# Tuning an antibody against a thioesterase domain

The target is a thioesterase domain-containing protein from Alphaproteobacteria, possibly just one domain of it. Its site combines acidic helical patches, strands bearing arginines and hydrophobic residues, and neighbouring loops.

Target sequence: MTEDELQKLLEKTLPATDQYGLFVEECQDQDVRLRFSLAAGAAWSMPALLSLIDTALRAAAGLEARLTHLNLTVLKPAQAADVLALSRVIRRDGDSIHAEAWLFSHTAIDPMLHATASLRRLFPG

Starting antibody Fv: VH: QVQLVQSGAEVKKPGASVKVSCKASGYTFKYAYLNWVRQAPGQGLEWMGEISIYFGSTYYDEKFQGRVTMTRDTSISTAYMELSRLRSDDTAVYYCARRERSGGTLSVYWGQGTTVTVSS VL: DIQMTQSPSFLSASVGDRVTITCRASQSVQNSVAWYQQKPEKAPKRLIYKASTLDSGVPSRFSGSGSGTEFTLTISSLQPEDFATYYCQQVIFLPWTFGQGTKLEIK

Here is the predicted structure of the unmutated complex.
């Protein structure tokens, strides 16, 4: 899947993409790099950051996948800046998918959040 | 087929301000980022900052923080870079560069450049 | 800020030569490096992105390699139109830093 194909799929499937200005920077195999925009004068809330994590994990695991378990480690406060999300699939085991996401303030090289997750592929229609 | 057309060359005195425009034509990607890059005579490329076209949020290189303002008007598909308190070493060609999706790939489109000369 | 250091700053070569330009990042940028060609009085033109992916319409004599902190642009058989200045740029962490440039001249 190309970056443009993933971008279009995410825009179509995840209505919150407009709210955060989702931009697919790169996707290669099961590794995904996303950028999310922060509106001027705004700040990131934890609910917003969780929405970004859900988006990043599903972008890597597939949009048919549904989050079943989430372990979140808060490393530092988010800056008032765009967010860079790096996500990847760690392992696939039948319908179970194990993935992770790292969030960075786009102006910083140290991450602010780390998520590990289990996802389950939904039954195909 | 994004084309970027920048405003014409400018001659300014030290202490003045300059505002360069960059107009996009053709189909444009909703979440594009517009970058401003300058190049002094005989020198390399210097990244100045960028603006999110969709949100209008900006990031400026520390070197220009406090002197540069980047804006956009989505109704006319035009972005602006304003540089204040000009010095002679701000003499450069100023480029806009737009990062967006086109045809299944990440594309970068460049304006033709705007020469700004700062002299007494 | 991530610094991008190019070498050499100048390169003199003949048509048909194989030339190599290197770029080092001050810290890992994964594969998020672009290479640009700029001719006098023209805007830069991107040749390569993601370290090794050729842009549309770029001749196959251009190639890129590397990951992490060290990257290489190679021109396998230099043509007259390849005499230009070349820049690397990292595009993973703001600010999007350029290398200092490599001027490729006719010997």

All structures and binding outcomes here are computed, not measured. Binder residues carry H: (heavy chain) or L: (light chain), and target residues have no prefix. Numbering is sequential along each chain.

## 1. H:Phe29Leu

H:Phe29, in CDR-H1, starts without a stable target contact. What's the verdict on H:Phe29Leu?

Neutral. Predicted binding is unchanged, so the starting design remains the running best. Leucine finds no lasting partner either, which may explain the tie.

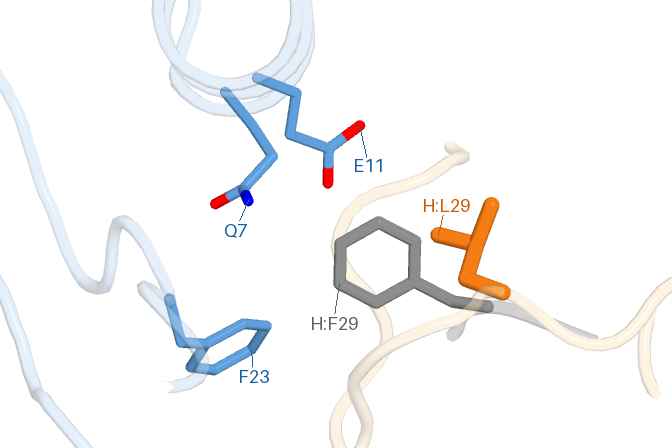
H:Phe29Leu near Gln7, Glu11 and Phe23, with the old side chain gray, the new orange and target residues blue. The close-ups each come from a single predicted structure, whose polar contacts are dashed; the text counts only contacts that most of the models share.

## 2. H:Tyr31Lys

H:Tyr31, in CDR-H1, rests against Glu11 and Gly21 and hydrogen-bonds to Asp18. Would H:Tyr31Lys bind any differently from the running best?

Yes, more strongly in the prediction, and the change is kept. Lysine forms salt bridges with Glu11 and Asp18, while H:Lys30 loses its own to Asp18. A positive charge reaching both acids probably suits this patch better than a ring.

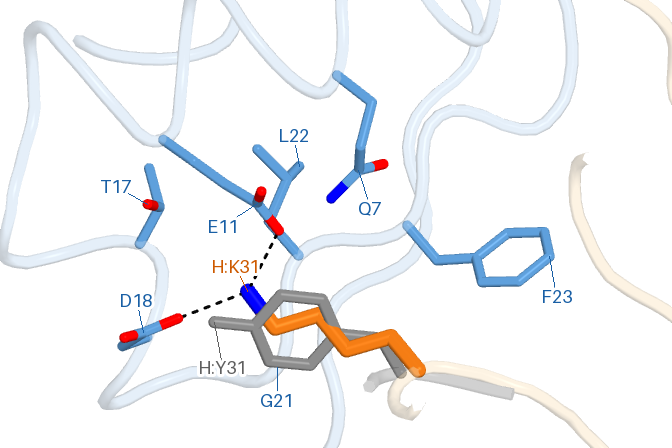
H:Tyr31Lys with target Glu11, Asp18 and Gly21.

## 3. L:Trp96Tyr

L:Trp96, in CDR-L3, leans on His106. True or false: L:Trp96Tyr would outperform the running best.

False, the two are predicted to tie, and tryptophan stays. Tyrosine keeps the His106 contact and adds a hydrogen bond to it, suggesting that either ring serves.

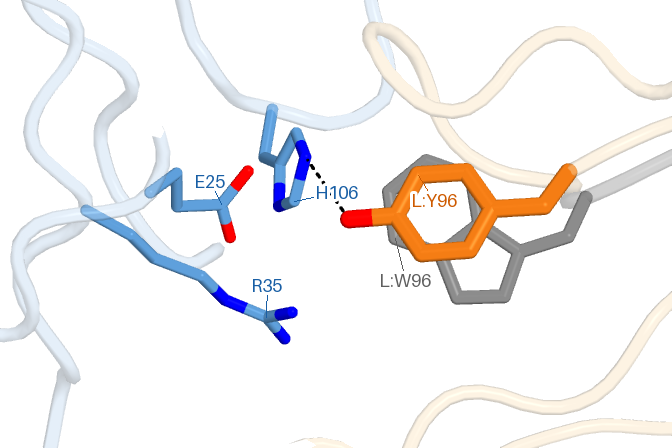
L:Trp96Tyr with target Glu25, Arg35 and His106.

## 4. H:Glu100Leu + L:Ile92Glu

H:Glu100, in CDR-H3, grazes Phe23, while L:Ile92, in CDR-L3, lies against Arg33. What consequence does H:Glu100Leu + L:Ile92Glu have?

Predicted binding becomes far weaker, and both changes are dropped. The candidate cannot be placed reliably on the target, so contacts cannot tell us which is responsible.

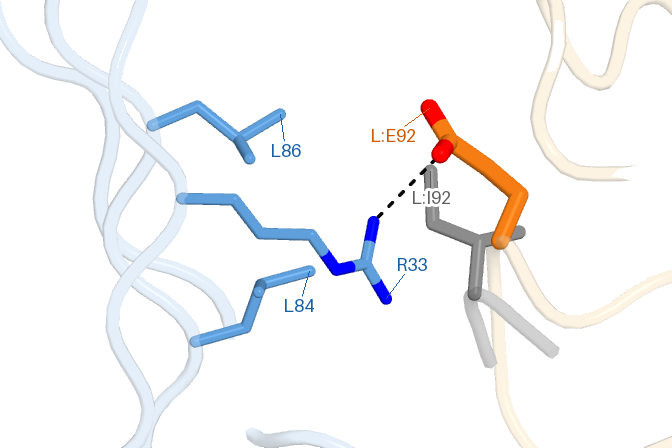
L:Ile92Glu with target Arg33, Leu84 and Leu86.

## 5. H:Glu50Ser

H:Glu50, in CDR-H2, forms a salt bridge with Arg35. Before H:Glu50Ser goes on the order sheet, does it hurt binding?

Yes, modelled binding suffers, so glutamate stays. Serine makes no stable contact, and L:Trp96 comes off His106. The likeliest cost is leaving Arg35 without this countercharge.

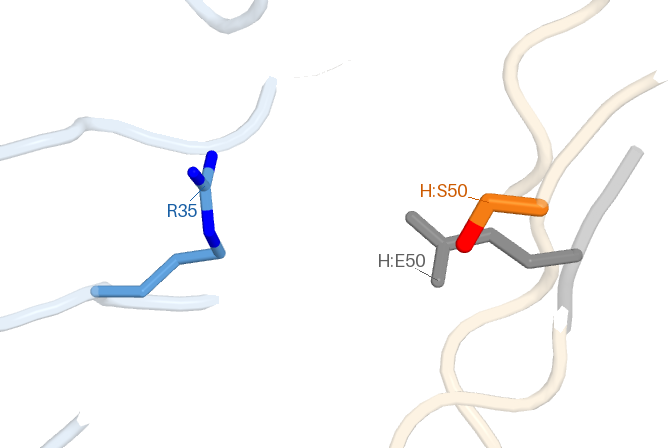
H:Glu50Ser with target Arg35.

## 6. H:Arg101Pro + H:Thr105Gly

In CDR-H3, H:Arg101 contacts Glu3, Asp4 and Phe23 and hydrogen-bonds to the Val24 backbone, while H:Thr105 has no regular partner. What's the verdict on H:Arg101Pro + H:Thr105Gly?

Favourable: predicted binding improves greatly, making this the running best. Proline sits against Asp4, Gln7 and Phe23, and the backbones of H:Gly103, H:Gly104 and H:Gly105 all hydrogen-bond to Asp4. Together the changes may let the loop curl around that acid, though neither can be credited alone.

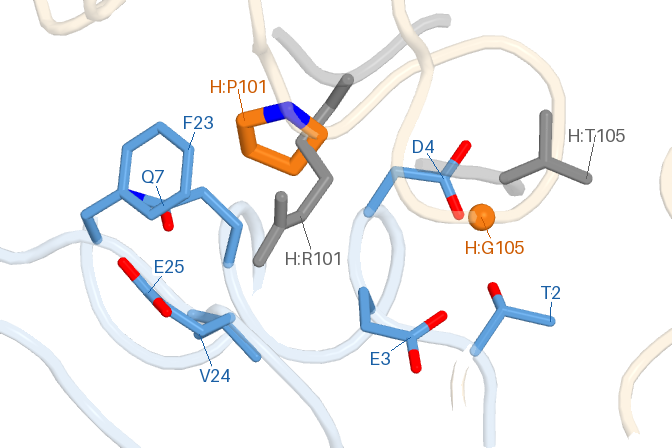
H:Arg101Pro + H:Thr105Gly with target Asp4, Gln7 and Phe23.

## 7. H:Pro101Gln + H:Gly105His

H:Pro101 now meets Asp4, Gln7 and Phe23, and the H:Gly105 backbone holds Asp4. Would H:Pro101Gln + H:Gly105His bind any differently?

Yes, more weakly by computation, so neither is kept. Glutamine adds hydrogen bonds to Gln7 and the Val24 backbone, but H:Gly103 and H:His105 no longer bond to Asp4. Loop shape seems to matter more than the added bonds.

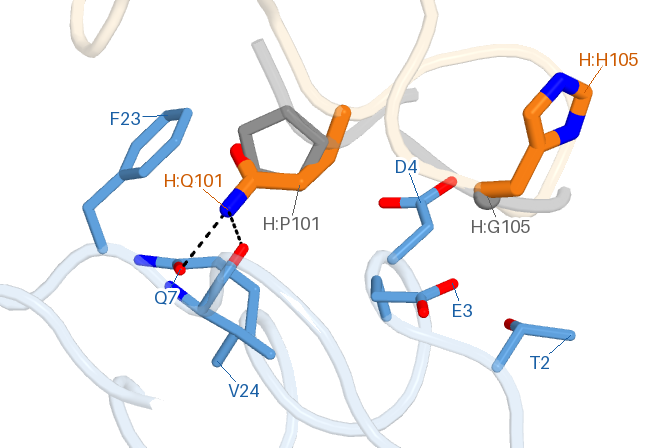
H:Pro101Gln + H:Gly105His with target Asp4, Gln7 and Val24.

## 8. L:Lys50Gln + L:Phe93Lys

L:Lys50, in CDR-L2, salt-bridges Glu3, touches Glu26 and hydrogen-bonds to the Cys27 backbone. L:Phe93, in CDR-L3, nestles among Leu84, Phe104, Ala108 and Ile109. True or false: L:Lys50Gln + L:Phe93Lys would outperform the running best.

False, it is predicted to underperform badly and is discarded. No dependable arrangement emerges. Removing a salt bridge and putting charge into a hydrophobic patch could each contribute.

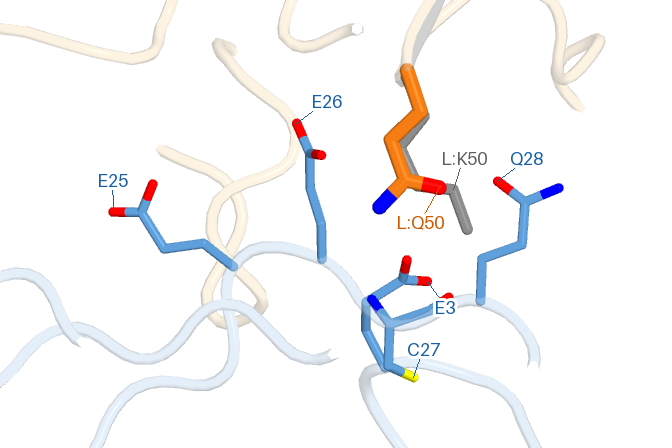
L:Lys50Gln, overlaid on the earlier design's pose, with target Glu3, Glu26 and Cys27.

## 9. H:Arg99Lys

In the running best, H:Arg99 of CDR-H3 only brushes Phe23 and Glu25. What consequence does H:Arg99Lys have?

None to speak of; computed binding is unchanged, and arginine stays. Lysine also brushes Phe23, consistent with a charge-preserving swap at a lightly engaged position.

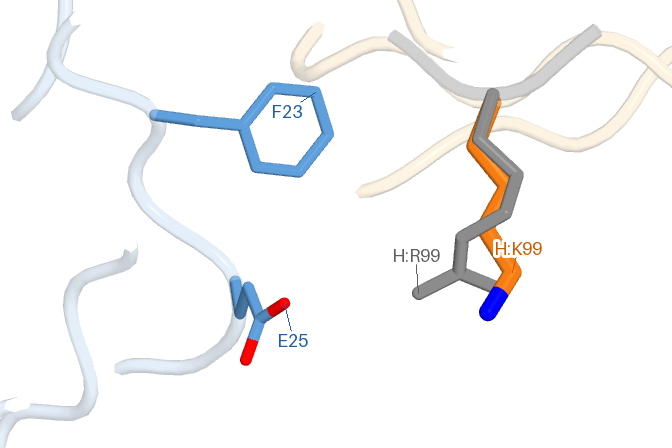
H:Arg99Lys with target Phe23 and Glu25.

## 10. L:Phe93Tyr

L:Phe93 still sits among Leu84, Phe104, Ala108 and Ile109. Before we order L:Phe93Tyr, does it hurt binding?

Yes, predicted binding suffers severely, so phenylalanine stays. The modelled complex is too uncertain to read, but this nonpolar patch may lack room or a partner for the added hydroxyl.

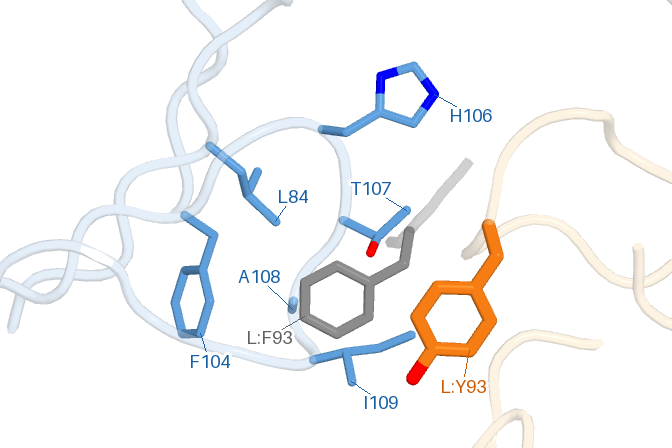
L:Phe93Tyr with target Leu84, Phe104, Ala108 and Ile109.

## 11. H:Pro101Arg + L:Val91Asp

H:Pro101 touches Asp4, Gln7 and Phe23, while L:Val91, in CDR-L3, hydrogen-bonds to Arg33 through its backbone. What's the verdict on H:Pro101Arg + L:Val91Asp?

Unfavourable, with far weaker predicted binding, and both are dropped. Arginine contacts Glu3, Gln7 and Phe23 but not Asp4, and aspartate only skims Glu25 and Arg33. A reshaped loop or repulsion from Glu25 could be responsible.

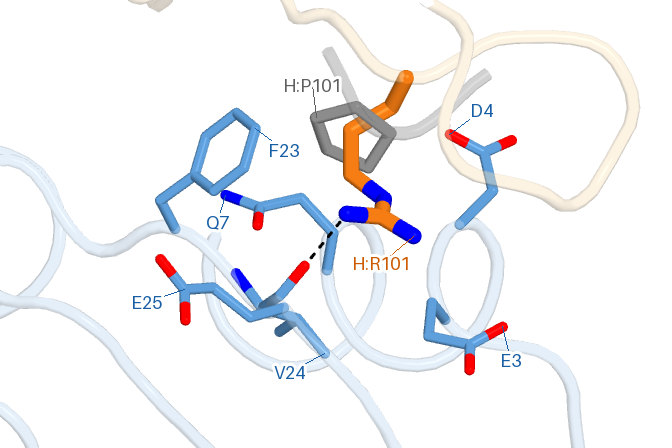
H:Pro101Arg with target Glu3, Asp4, Gln7 and Phe23.

## 12. H:Lys31Ile

H:Lys31 pairs with Glu11 and Asp18 and touches Gly21. Would H:Lys31Ile bind any differently from the running best?

Yes, far more weakly in the model, so lysine stays. Isoleucine merely grazes Glu11, Leu22 and Phe23. Both salt bridges vanish, supporting the idea that this patch rewards positive charge.

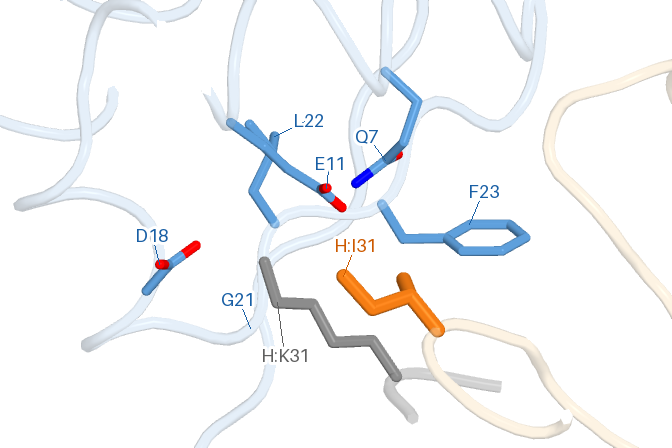
H:Lys31Ile with target Glu11, Asp18, Leu22 and Phe23.

## 13. H:Leu106Glu + L:Asn31Lys

H:Leu106, in CDR-H3, presses against Glu3 and Phe23, while L:Asn31, in CDR-L1, just reaches Glu26. True or false: H:Leu106Glu + L:Asn31Lys would outperform the running best.

False, it is expected to fall far short and is set aside. Glutamate scarcely meets Glu3 and Glu25, and lysine finds no stable partner. An acid among acids, with the Phe23 packing lost, is a plausible cause, though the changes are not tested separately.

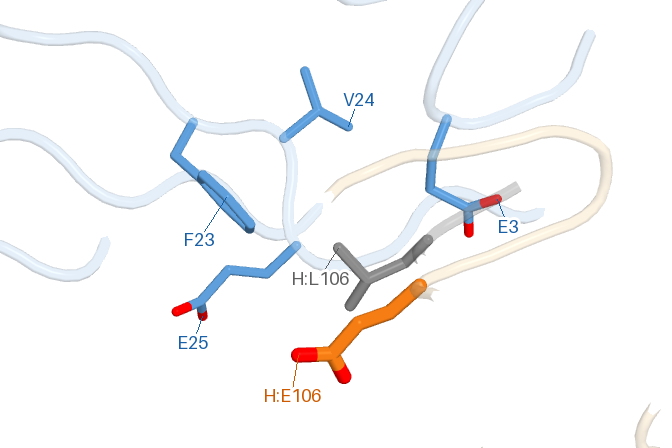
H:Leu106Glu with target Glu3, Phe23 and Glu25.

## 14. L:Val91Asn

L:Val91 holds Arg33 through a backbone hydrogen bond. What consequence does L:Val91Asn have?

Essentially none for predicted binding, and valine stays. Asparagine makes only glancing contact with Glu26 and Arg33, so that backbone bond appears dispensable.

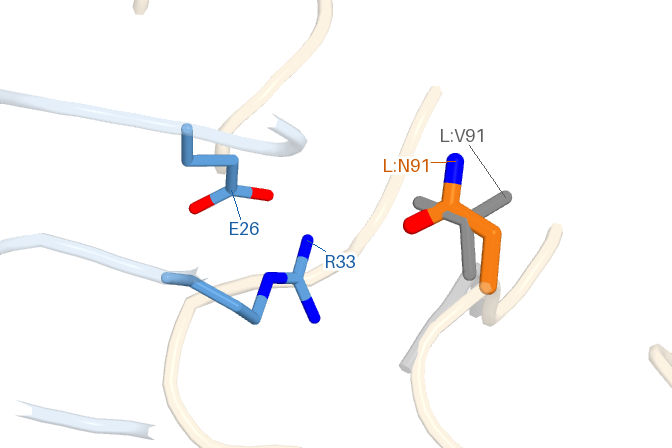
L:Val91Asn with target Glu26 and Arg33.

## 15. H:Ser102Tyr

H:Ser102, in CDR-H3, lightly touches Asp4. Before H:Ser102Tyr goes on the order sheet, does it hurt binding?

Yes, computed binding suffers greatly, so serine stays. There is no trustworthy placement to explain why, although a bulky ring might disrupt the turn around Asp4.

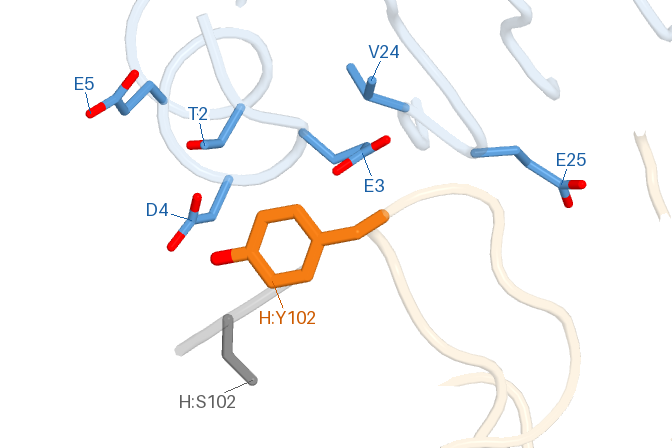
H:Ser102Tyr, overlaid on the earlier design's pose, with target Thr2, Glu3 and Asp4.

## What this target wants

The overall best is candidate 6, carrying H:Tyr31Lys + H:Arg101Pro + H:Thr105Gly. It is predicted to bind far better than the start, with a confidently modelled interface.

Final sequence: VH: QVQLVQSGAEVKKPGASVKVSCKASGYTFKKAYLNWVRQAPGQGLEWMGEISIYFGSTYYDEKFQGRVTMTRDTSISTAYMELSRLRSDDTAVYYCARREPSGGGLSVYWGQGTTVTVSS VL: DIQMTQSPSFLSASVGDRVTITCRASQSVQNSVAWYQQKPEKAPKRLIYKASTLDSGVPSRFSGSGSGTEFTLTISSLQPEDFATYYCQQVIFLPWTFGQGTKLEIK

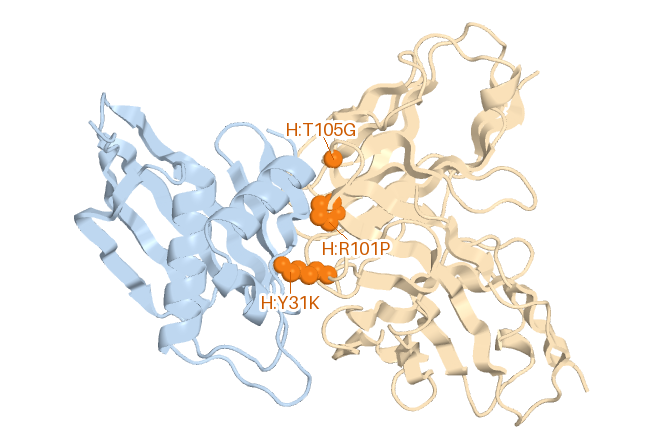
The final complex, with the target pale blue, the binder pale orange and side chains that differ from the start as orange spheres.

The predictions favour complementary charges: H:Lys31 between Glu11 and Asp18, H:Glu50 against Arg35, and probably L:Lys50 beside Glu3. They favour H:Pro101 together with H:Gly105, in a loop whose backbone grips Asp4. Hydrophobic surfaces appear best met by L:Phe93 at Leu84 and Phe104 and, less certainly, H:Leu106 at Phe23. The aromatic H:Tyr33 and H:Phe55 also carry the modelled interface, though neither is varied.

The predictions disfavour removing the charge from H:Lys31 or H:Glu50, adding even a hydroxyl to L:Phe93, and replacing H:Ser102 with a bulky ring. New acids near Glu25 also look risky, although that evidence comes only from paired changes.